Researcher: The target is the regulatory protein Spx from Streptococcus, or possibly one domain of it: MLSFLNQVEAAYEKGADAVAILASYKSFKDVVKSKGQERQIVRDFEAVSGYSTYRVVKAARDKGKGVIRFGN

The starting design is an 80-residue minibinder: SREEEFHRVAQRIRAAIERGDSREVERLIAEFVRKFGGGDFESIGVKLLMIALRTAFRKQGIHMSPEEIEAYVRRAVANN

This is the structural model for those sequences.
């Protein structure tokens, strides 16, 4: 769970491996019991960090391999 | 709501970090962990607090790893 959110932070800050992002997202979904709980956690994270989990996951899926790094 | 209260506490912590009020930062951390996490550092709420702290410190130029933030939170609870 925490691993996924830390991967999203890394993608914005220093870069994060696409495979690691996707693996941690899968683990995050396994821990979260419902879609409603998932959306609440993601919303709280995005509000406090300013980072988009959706954009990071989408970029990781689109690239498949390699480093995902968003500017600034 | 619980979401609104989380964001209110996160804002109070950010303001305390900005003014250098370390005692208030630690007090607010301990209060949050006990109230929302029940003293459980593995709860989702406490994990989100750790992320909020990382962001607030980073905006002040203080870069802490996830592991360093966890140690800091545990120390804050132990001292309060």
């Amino acid at each position: 769970m925490l691993s996924f959110l830390n991967q999203v932070e890394a993608a914005y800050e220093k870069g994060a491996d696409a495979v690691a992002i996707l693996a941690s997202y899968k683990s995050f979904k396994d821990v979260v019991k419902s879609k409603g709980q998932e959306r609440q956690i993601v919303r709280d994270f995005e509000a406090v960090s300013g980072y988009s989990t959706y954009r990071v996951v989408k970029a990781a899926r689109d690239k498949g391999k390699g480093v995902i790094r968003f500017g600034n | 709501s619980r979401e609104e209260e989380f964001h209110r506490v996160a804002q109070r912590i950010r303001a305390a970090i900005e003014r250098g009020d370390s005692r208030e930062v630690e007090r607010l951390i301990a209060e949050f962990v006990r109230k929302f996490g029940g003293g459980d550092f593995e709860s989702i709420g406490v994990k989100l607090l750790m992320i909020a702290l990382r962001t607030a410190f980073r905006k002040q130029g203080i870069h802490m790893s996830p592991e360093e933030i966890e140690a800091y939170v545990r120390r804050a609870v132990a001292n309060n």

How does it sit on the target?

Modeller: The binder is helical, but the predictions cannot place it reliably. Every structure and binding outcome here is computed, not measured.

Researcher: What does Glu3→Ile do, in the binder's first helix?

Modeller: Predicted affinity is about the same, so the start remains the working design. Ile3 lies against target Asp44, but that contact brings no evident benefit.

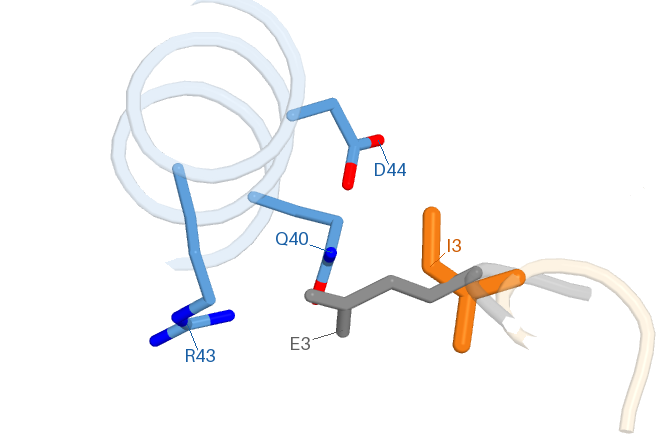
Glu3→Ile near target Gln40, Arg43 and Asp44, with the old side chain gray, the new one orange and target residues blue. Dashes in these pictures mark polar contacts in a single prediction; the description keeps to bonds found in a majority of the models.

Researcher: And Glu3→Trp + Ile51→Tyr, in helices 1 and 3?

Modeller: The pair is predicted to destabilize the complex. Neither it nor the start has a dependable pose, so contacts cannot explain the loss, and neither aromatic can be blamed alone.

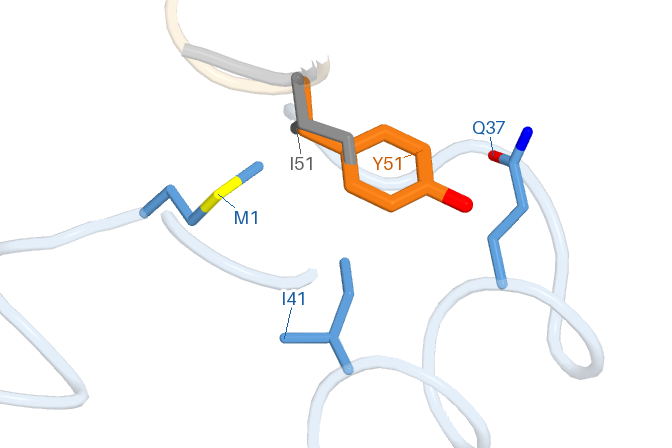
Ile51→Tyr with target Met1, Gln37 and Ile41, the old binder overlaid on the new pose.

Researcher: What about Arg54→Glu, in helix 3?

Modeller: Predicted affinity is lower. The mutation reverses a positive charge, which might be unwelcome near acidic target residues, but the binder's placement stays uncertain.

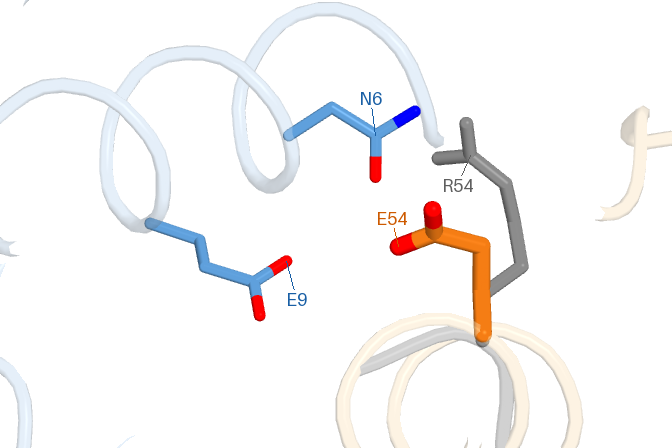
Arg54→Glu with target Asn6 and Glu9, the old binder overlaid on the new pose.

Researcher: How does Arg54→Leu + Pro66→Ser fare?

Modeller: It too is predicted to destabilize the complex. It removes a charge from helix 3 and a rigid proline from helix 4, effects this variant cannot separate, and no clear pose emerges.

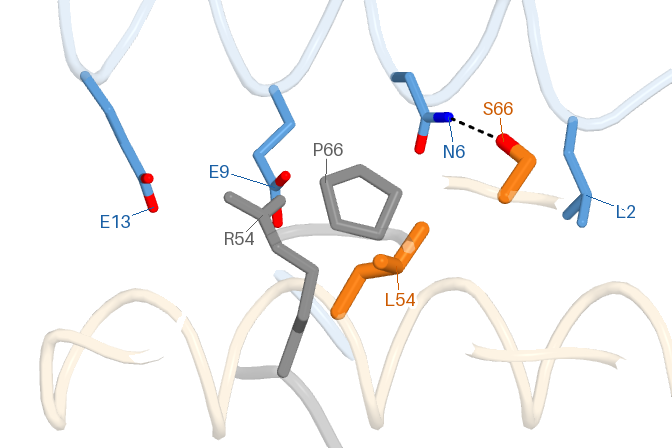
Arg54→Leu + Pro66→Ser with target Leu2, Asn6, Glu9 and Glu13.

Researcher: And Arg54→Val alone?

Modeller: Computed affinity is lower, with the pose still unresolved. Since both acidic and nonpolar replacements lose ground, arginine itself probably contributes something to the starting design.

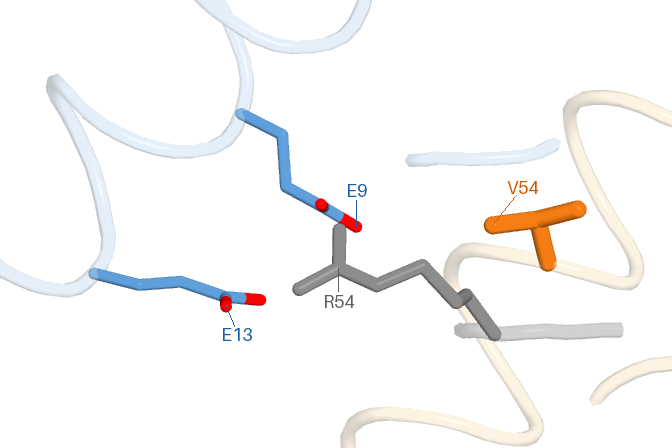
Arg54→Val with target Glu9 and Glu13.

Researcher: What happens with Thr55→Ile, one residue along?

Modeller: It is predicted to stabilize the complex and becomes the working design. The binder now takes a defined position, with Ile55 against target Glu9, Phe45, Ser49 and Tyr51. Isoleucine keeps threonine's branched shape but trades the hydroxyl for more hydrocarbon, which plausibly suits those two aromatic rings.

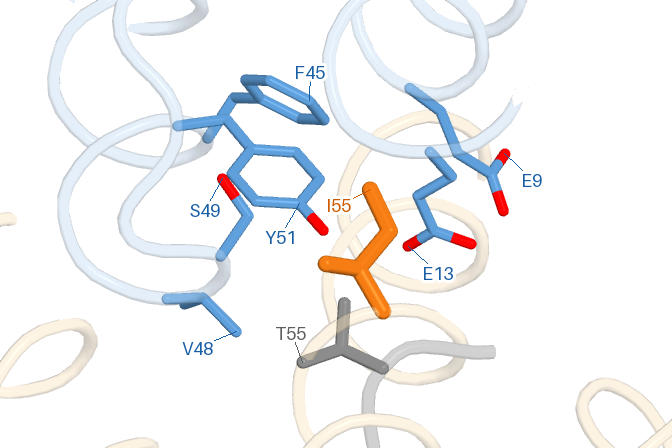
Thr55→Ile with target Glu9, Phe45, Val48, Ser49 and Tyr51.

Researcher: With Ile55 in place, what does Arg14→His do in helix 1?

Modeller: Predicted affinity is far lower. Arg14 hydrogen-bonds to the backbone of target Ala47 and rests against Ala47 and Val48. With histidine the pose becomes uncertain, perhaps because the shorter side chain cannot reach that backbone.

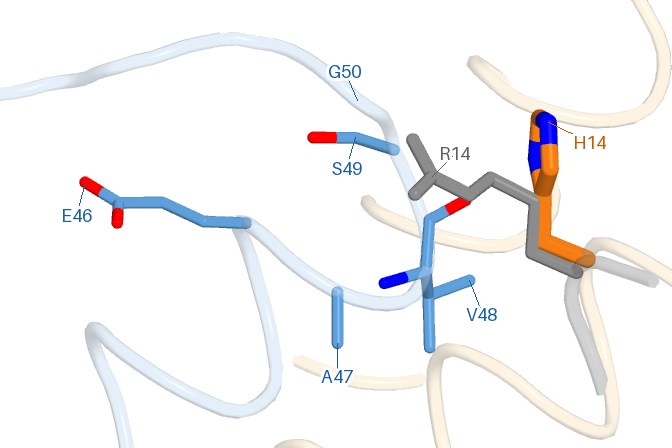
Arg14→His overlaid on the earlier pose, with target Glu46 through Gly50.

Researcher: And Arg14→Val?

Modeller: That is predicted to destabilize the complex greatly, leaving no reliable placement. Valine's short side chain cannot donate the hydrogen bond to target Ala47, and being nonpolar apparently does not compensate.

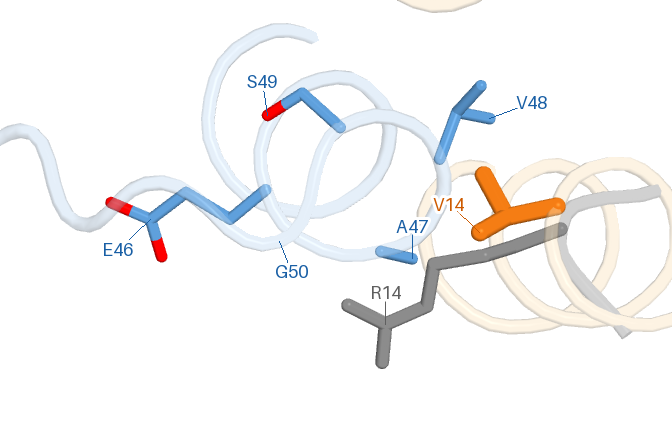
Arg14→Val overlaid on the earlier pose, with target Glu46 through Gly50.

Researcher: What about Arg58→Asp, in helix 3?

Modeller: Modelled affinity is much lower. Arg58 forms salt bridges with target Glu9 and Glu13. Aspartate would put a negative charge beside both, and the likely repulsion fits the loss of a defined pose.

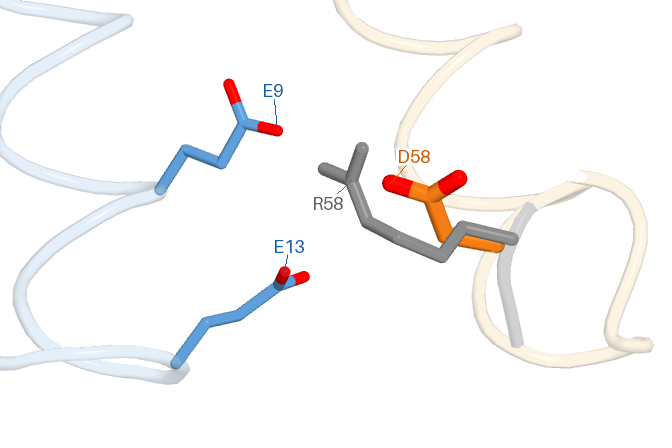
Arg58→Asp overlaid on the earlier pose, with target Glu9 and Glu13.

Researcher: How does Arg14→Tyr compare with the working design?

Modeller: Its predicted affinity is far lower, and its placement is unclear. Tyrosine can donate a hydrogen bond, but its ring is rigid. Together with histidine and valine, it suggests that reaching target Ala47 takes a long, flexible donor.

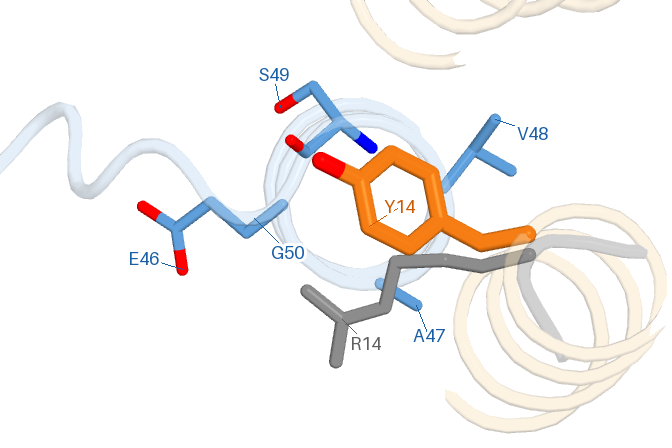
Arg14→Tyr overlaid on the earlier pose, with target Glu46 through Gly50.

Researcher: What does His7→Arg do, also in helix 1?

Modeller: It is predicted to destabilize the complex. His7 lies against target Arg43, whereas the variant has no settled pose. Bringing two positive side chains together may be the cause.

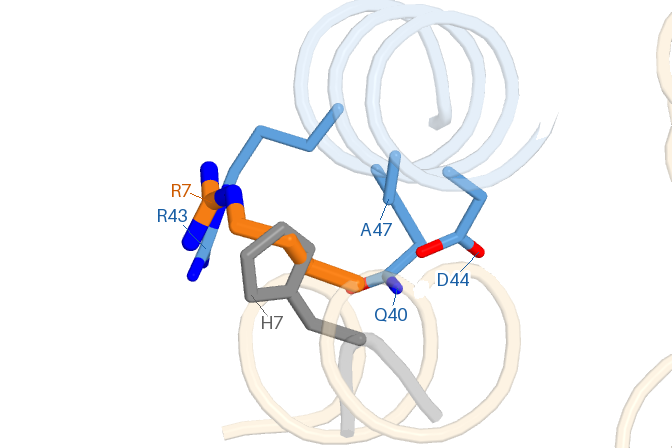
His7→Arg overlaid on the earlier pose, with target Gln40, Arg43, Asp44 and Ala47.

Researcher: And Glu3→Lys?

Modeller: Expected affinity is lower. Glu3 touches target Gln40 in the working design, and with lysine the binder cannot be placed reliably. Target Arg39 and Arg43 are nearby, so a positive charge probably suits this spot poorly.

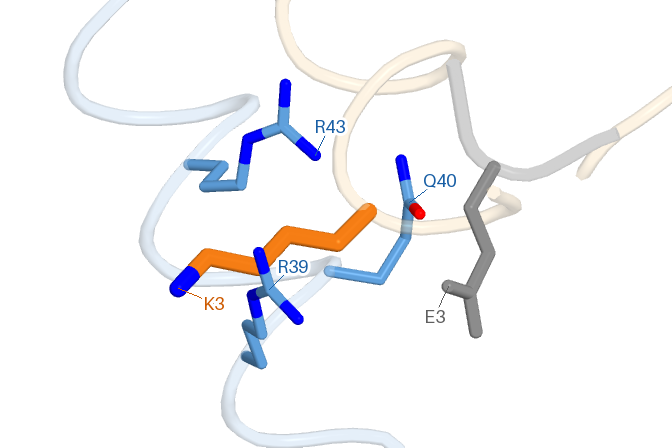
Glu3→Lys overlaid on the earlier pose, with target Arg39, Gln40 and Arg43.

Researcher: What about His7→Tyr?

Modeller: It is predicted to destabilize the complex severely. Histidine's contact with target Arg43 gives way to an uncertain pose. Tyrosine is neutral, so repulsion cannot explain both replacements at this position. Their greater size may be hard to accommodate in this particular design.

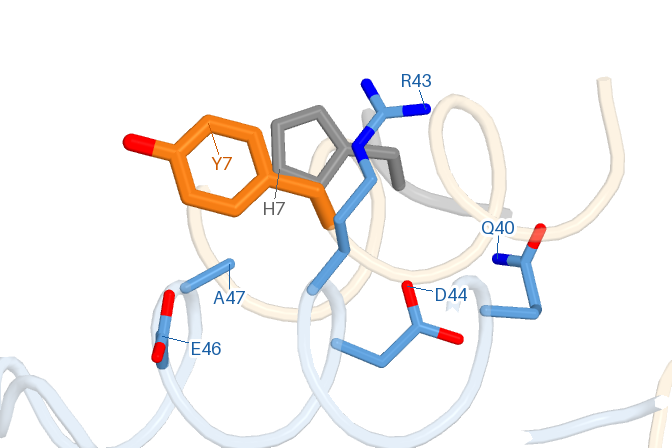
His7→Tyr overlaid on the earlier pose, with target Gln40, Arg43, Asp44 and Ala47.

Researcher: How does the neighbouring mutation Phe6→Ser fare?

Modeller: Predicted affinity is far higher, and Ser6 joins Ile55 in the working design. Phe6 only grazes target Gln40 and Asp44, while serine hydrogen-bonds to both. Elsewhere, binder Glu3 gains a salt bridge with target Arg43, binder His7 a backbone hydrogen bond to Asp44, and binder Ile51 a contact with Phe45, although binder Arg54 loses its salt bridge with Glu9. A small polar side chain seems to let the helices seat better than a bulky ring does.

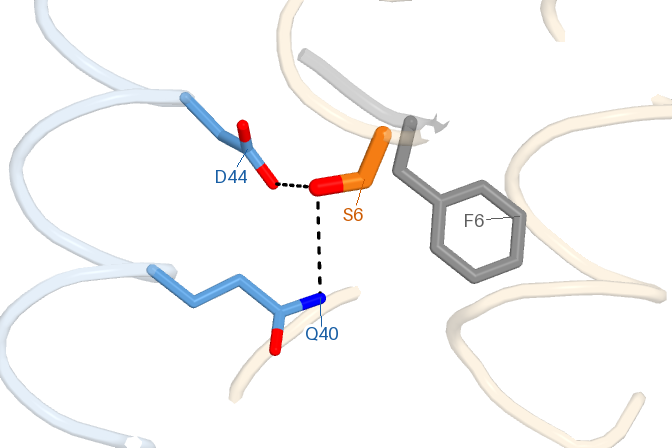
Phe6→Ser with target Gln40 and Asp44.

Researcher: What does Gly45→Tyr do, in the binder's third helix?

Modeller: It is predicted to stabilize the complex and is carried forward. Glycine makes no consistent contact, but tyrosine hydrogen-bonds to target Gln37 and lies against Gln37, Gln40 and Ile41. Binder Glu3 gains a contact with target Gly36 and loses its bridge to Arg43. The benefit probably comes from covering unused surface, and replacing glycine may also steady the helix.

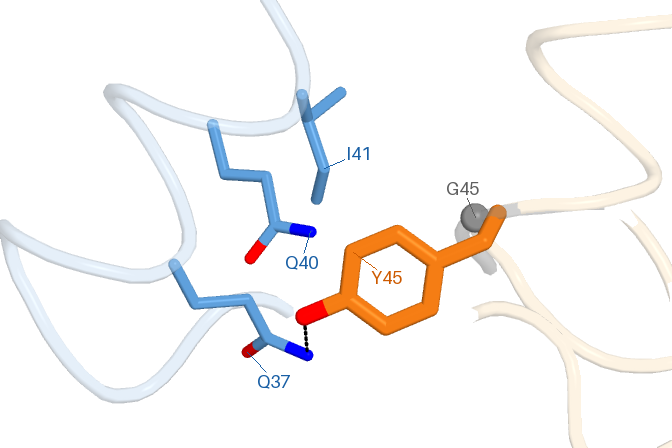
Gly45→Tyr with target Gln37, Gln40 and Ile41.

Researcher: And His7→Tyr + Leu48→Met, in helices 1 and 3?

Modeller: Computed affinity is higher, so both enter the working design. Tyr7 keeps histidine's contact with target Arg43 and the backbone hydrogen bond to Asp44, and adds Ala47. Met48 keeps leucine's contacts with target Ile41, Asp44 and Phe45, and its longer, flexible chain also reaches Leu5. Binder Glu3 and Ala52 lose touch with target Gly36 and Ser49, respectively.

Tyr7 alone fares badly in the earlier setting, so Ser6, Tyr45 or Met48 may help accommodate it. Neither mutation in the pair can take the credit separately.

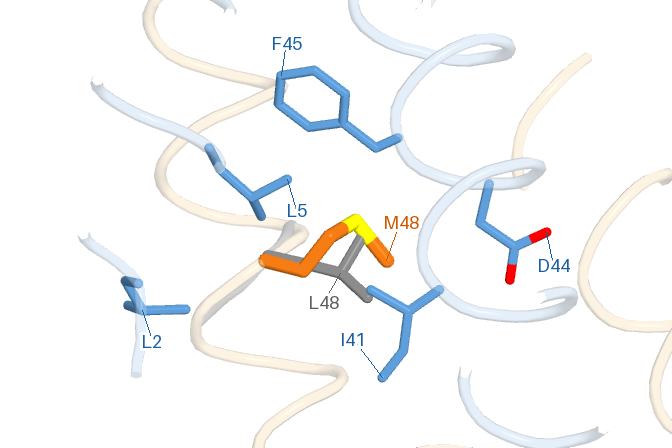
Leu48→Met with target Leu2, Leu5, Ile41, Asp44 and Phe45.

Researcher: What about Ala52→Ile, in helix 3?

Modeller: It is predicted to destabilize the complex strongly, so alanine stays. Both side chains touch target Phe45 and Val48, but the surroundings shift. Binder Arg14 loses its packing against target Ala47, as does Met48 against Phe45 and Ala56 against Val48. Binder Arg54 gains a hydrogen bond to target Asn6 and a salt bridge with Glu9, evidently too little to compensate. The larger side chain probably wedges apart a close fit.

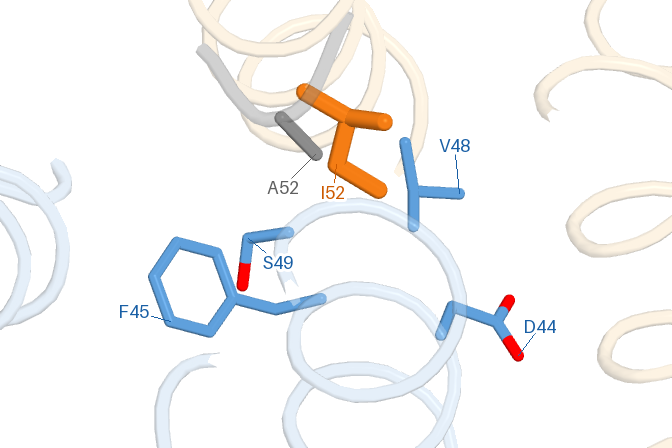
Ala52→Ile with target Asp44, Phe45, Val48 and Ser49.

Researcher: Which design ranks best overall?

Modeller: The one carrying Phe6→Ser + His7→Tyr + Gly45→Tyr + Leu48→Met + Thr55→Ile. Its predicted affinity is far higher than the start's, and its interface is modelled with confidence. Its sequence is: SREEESYRVAQRIRAAIERGDSREVERLIAEFVRKFGGGDFESIYVKMLMIALRIAFRKQGIHMSPEEIEAYVRRAVANN

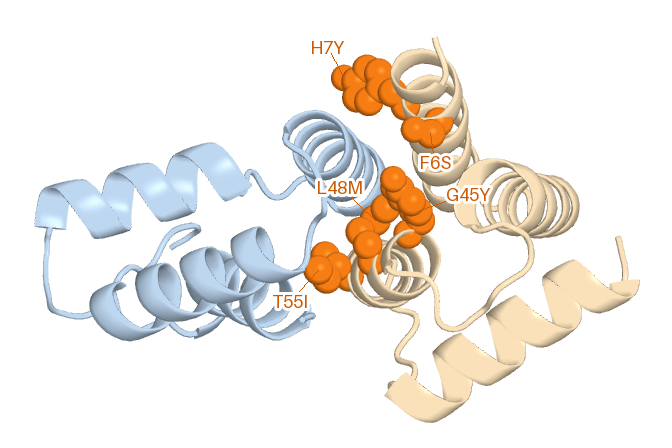
The whole final complex, with the target pale blue, the binder pale orange and side chains that differ from the start as orange spheres.

Researcher: What does this target want from a binder?

Modeller: The predictions favor a nonpolar face on helix 3, where binder Ile44, Met48, Ile51, Ala52, Ile55 and Ala56 cover target Leu2, Leu5, Ile41, Phe45, Val48 and Tyr51. Position 55 does better with a hydrophobic side chain, while position 52 does better small. At one end, binder Tyr45 offers a ring and a hydrogen bond to target Gln37. At the other, binder Arg58 pairs with target Glu9 and Glu13, and binder Lys59 hydrogen-bonds to the backbone of target Ser49.

On helix 1 they favor more polar chemistry: a small hydrogen-bonding residue at position 6 for target Gln40 and Asp44, and arginine at 14 for the backbone of target Ala47. Binder Glu3 pairs with target Arg39 in the best design. Tyrosine at 7 is supported only alongside the other retained mutations.

They disfavor bulk at 6 or 52, positive charge at 3 or 7, negative charge at 58, and replacing Arg14. Replacing Arg54 is also unfavorable in the starting design, although it is not among the best design's steady contacts.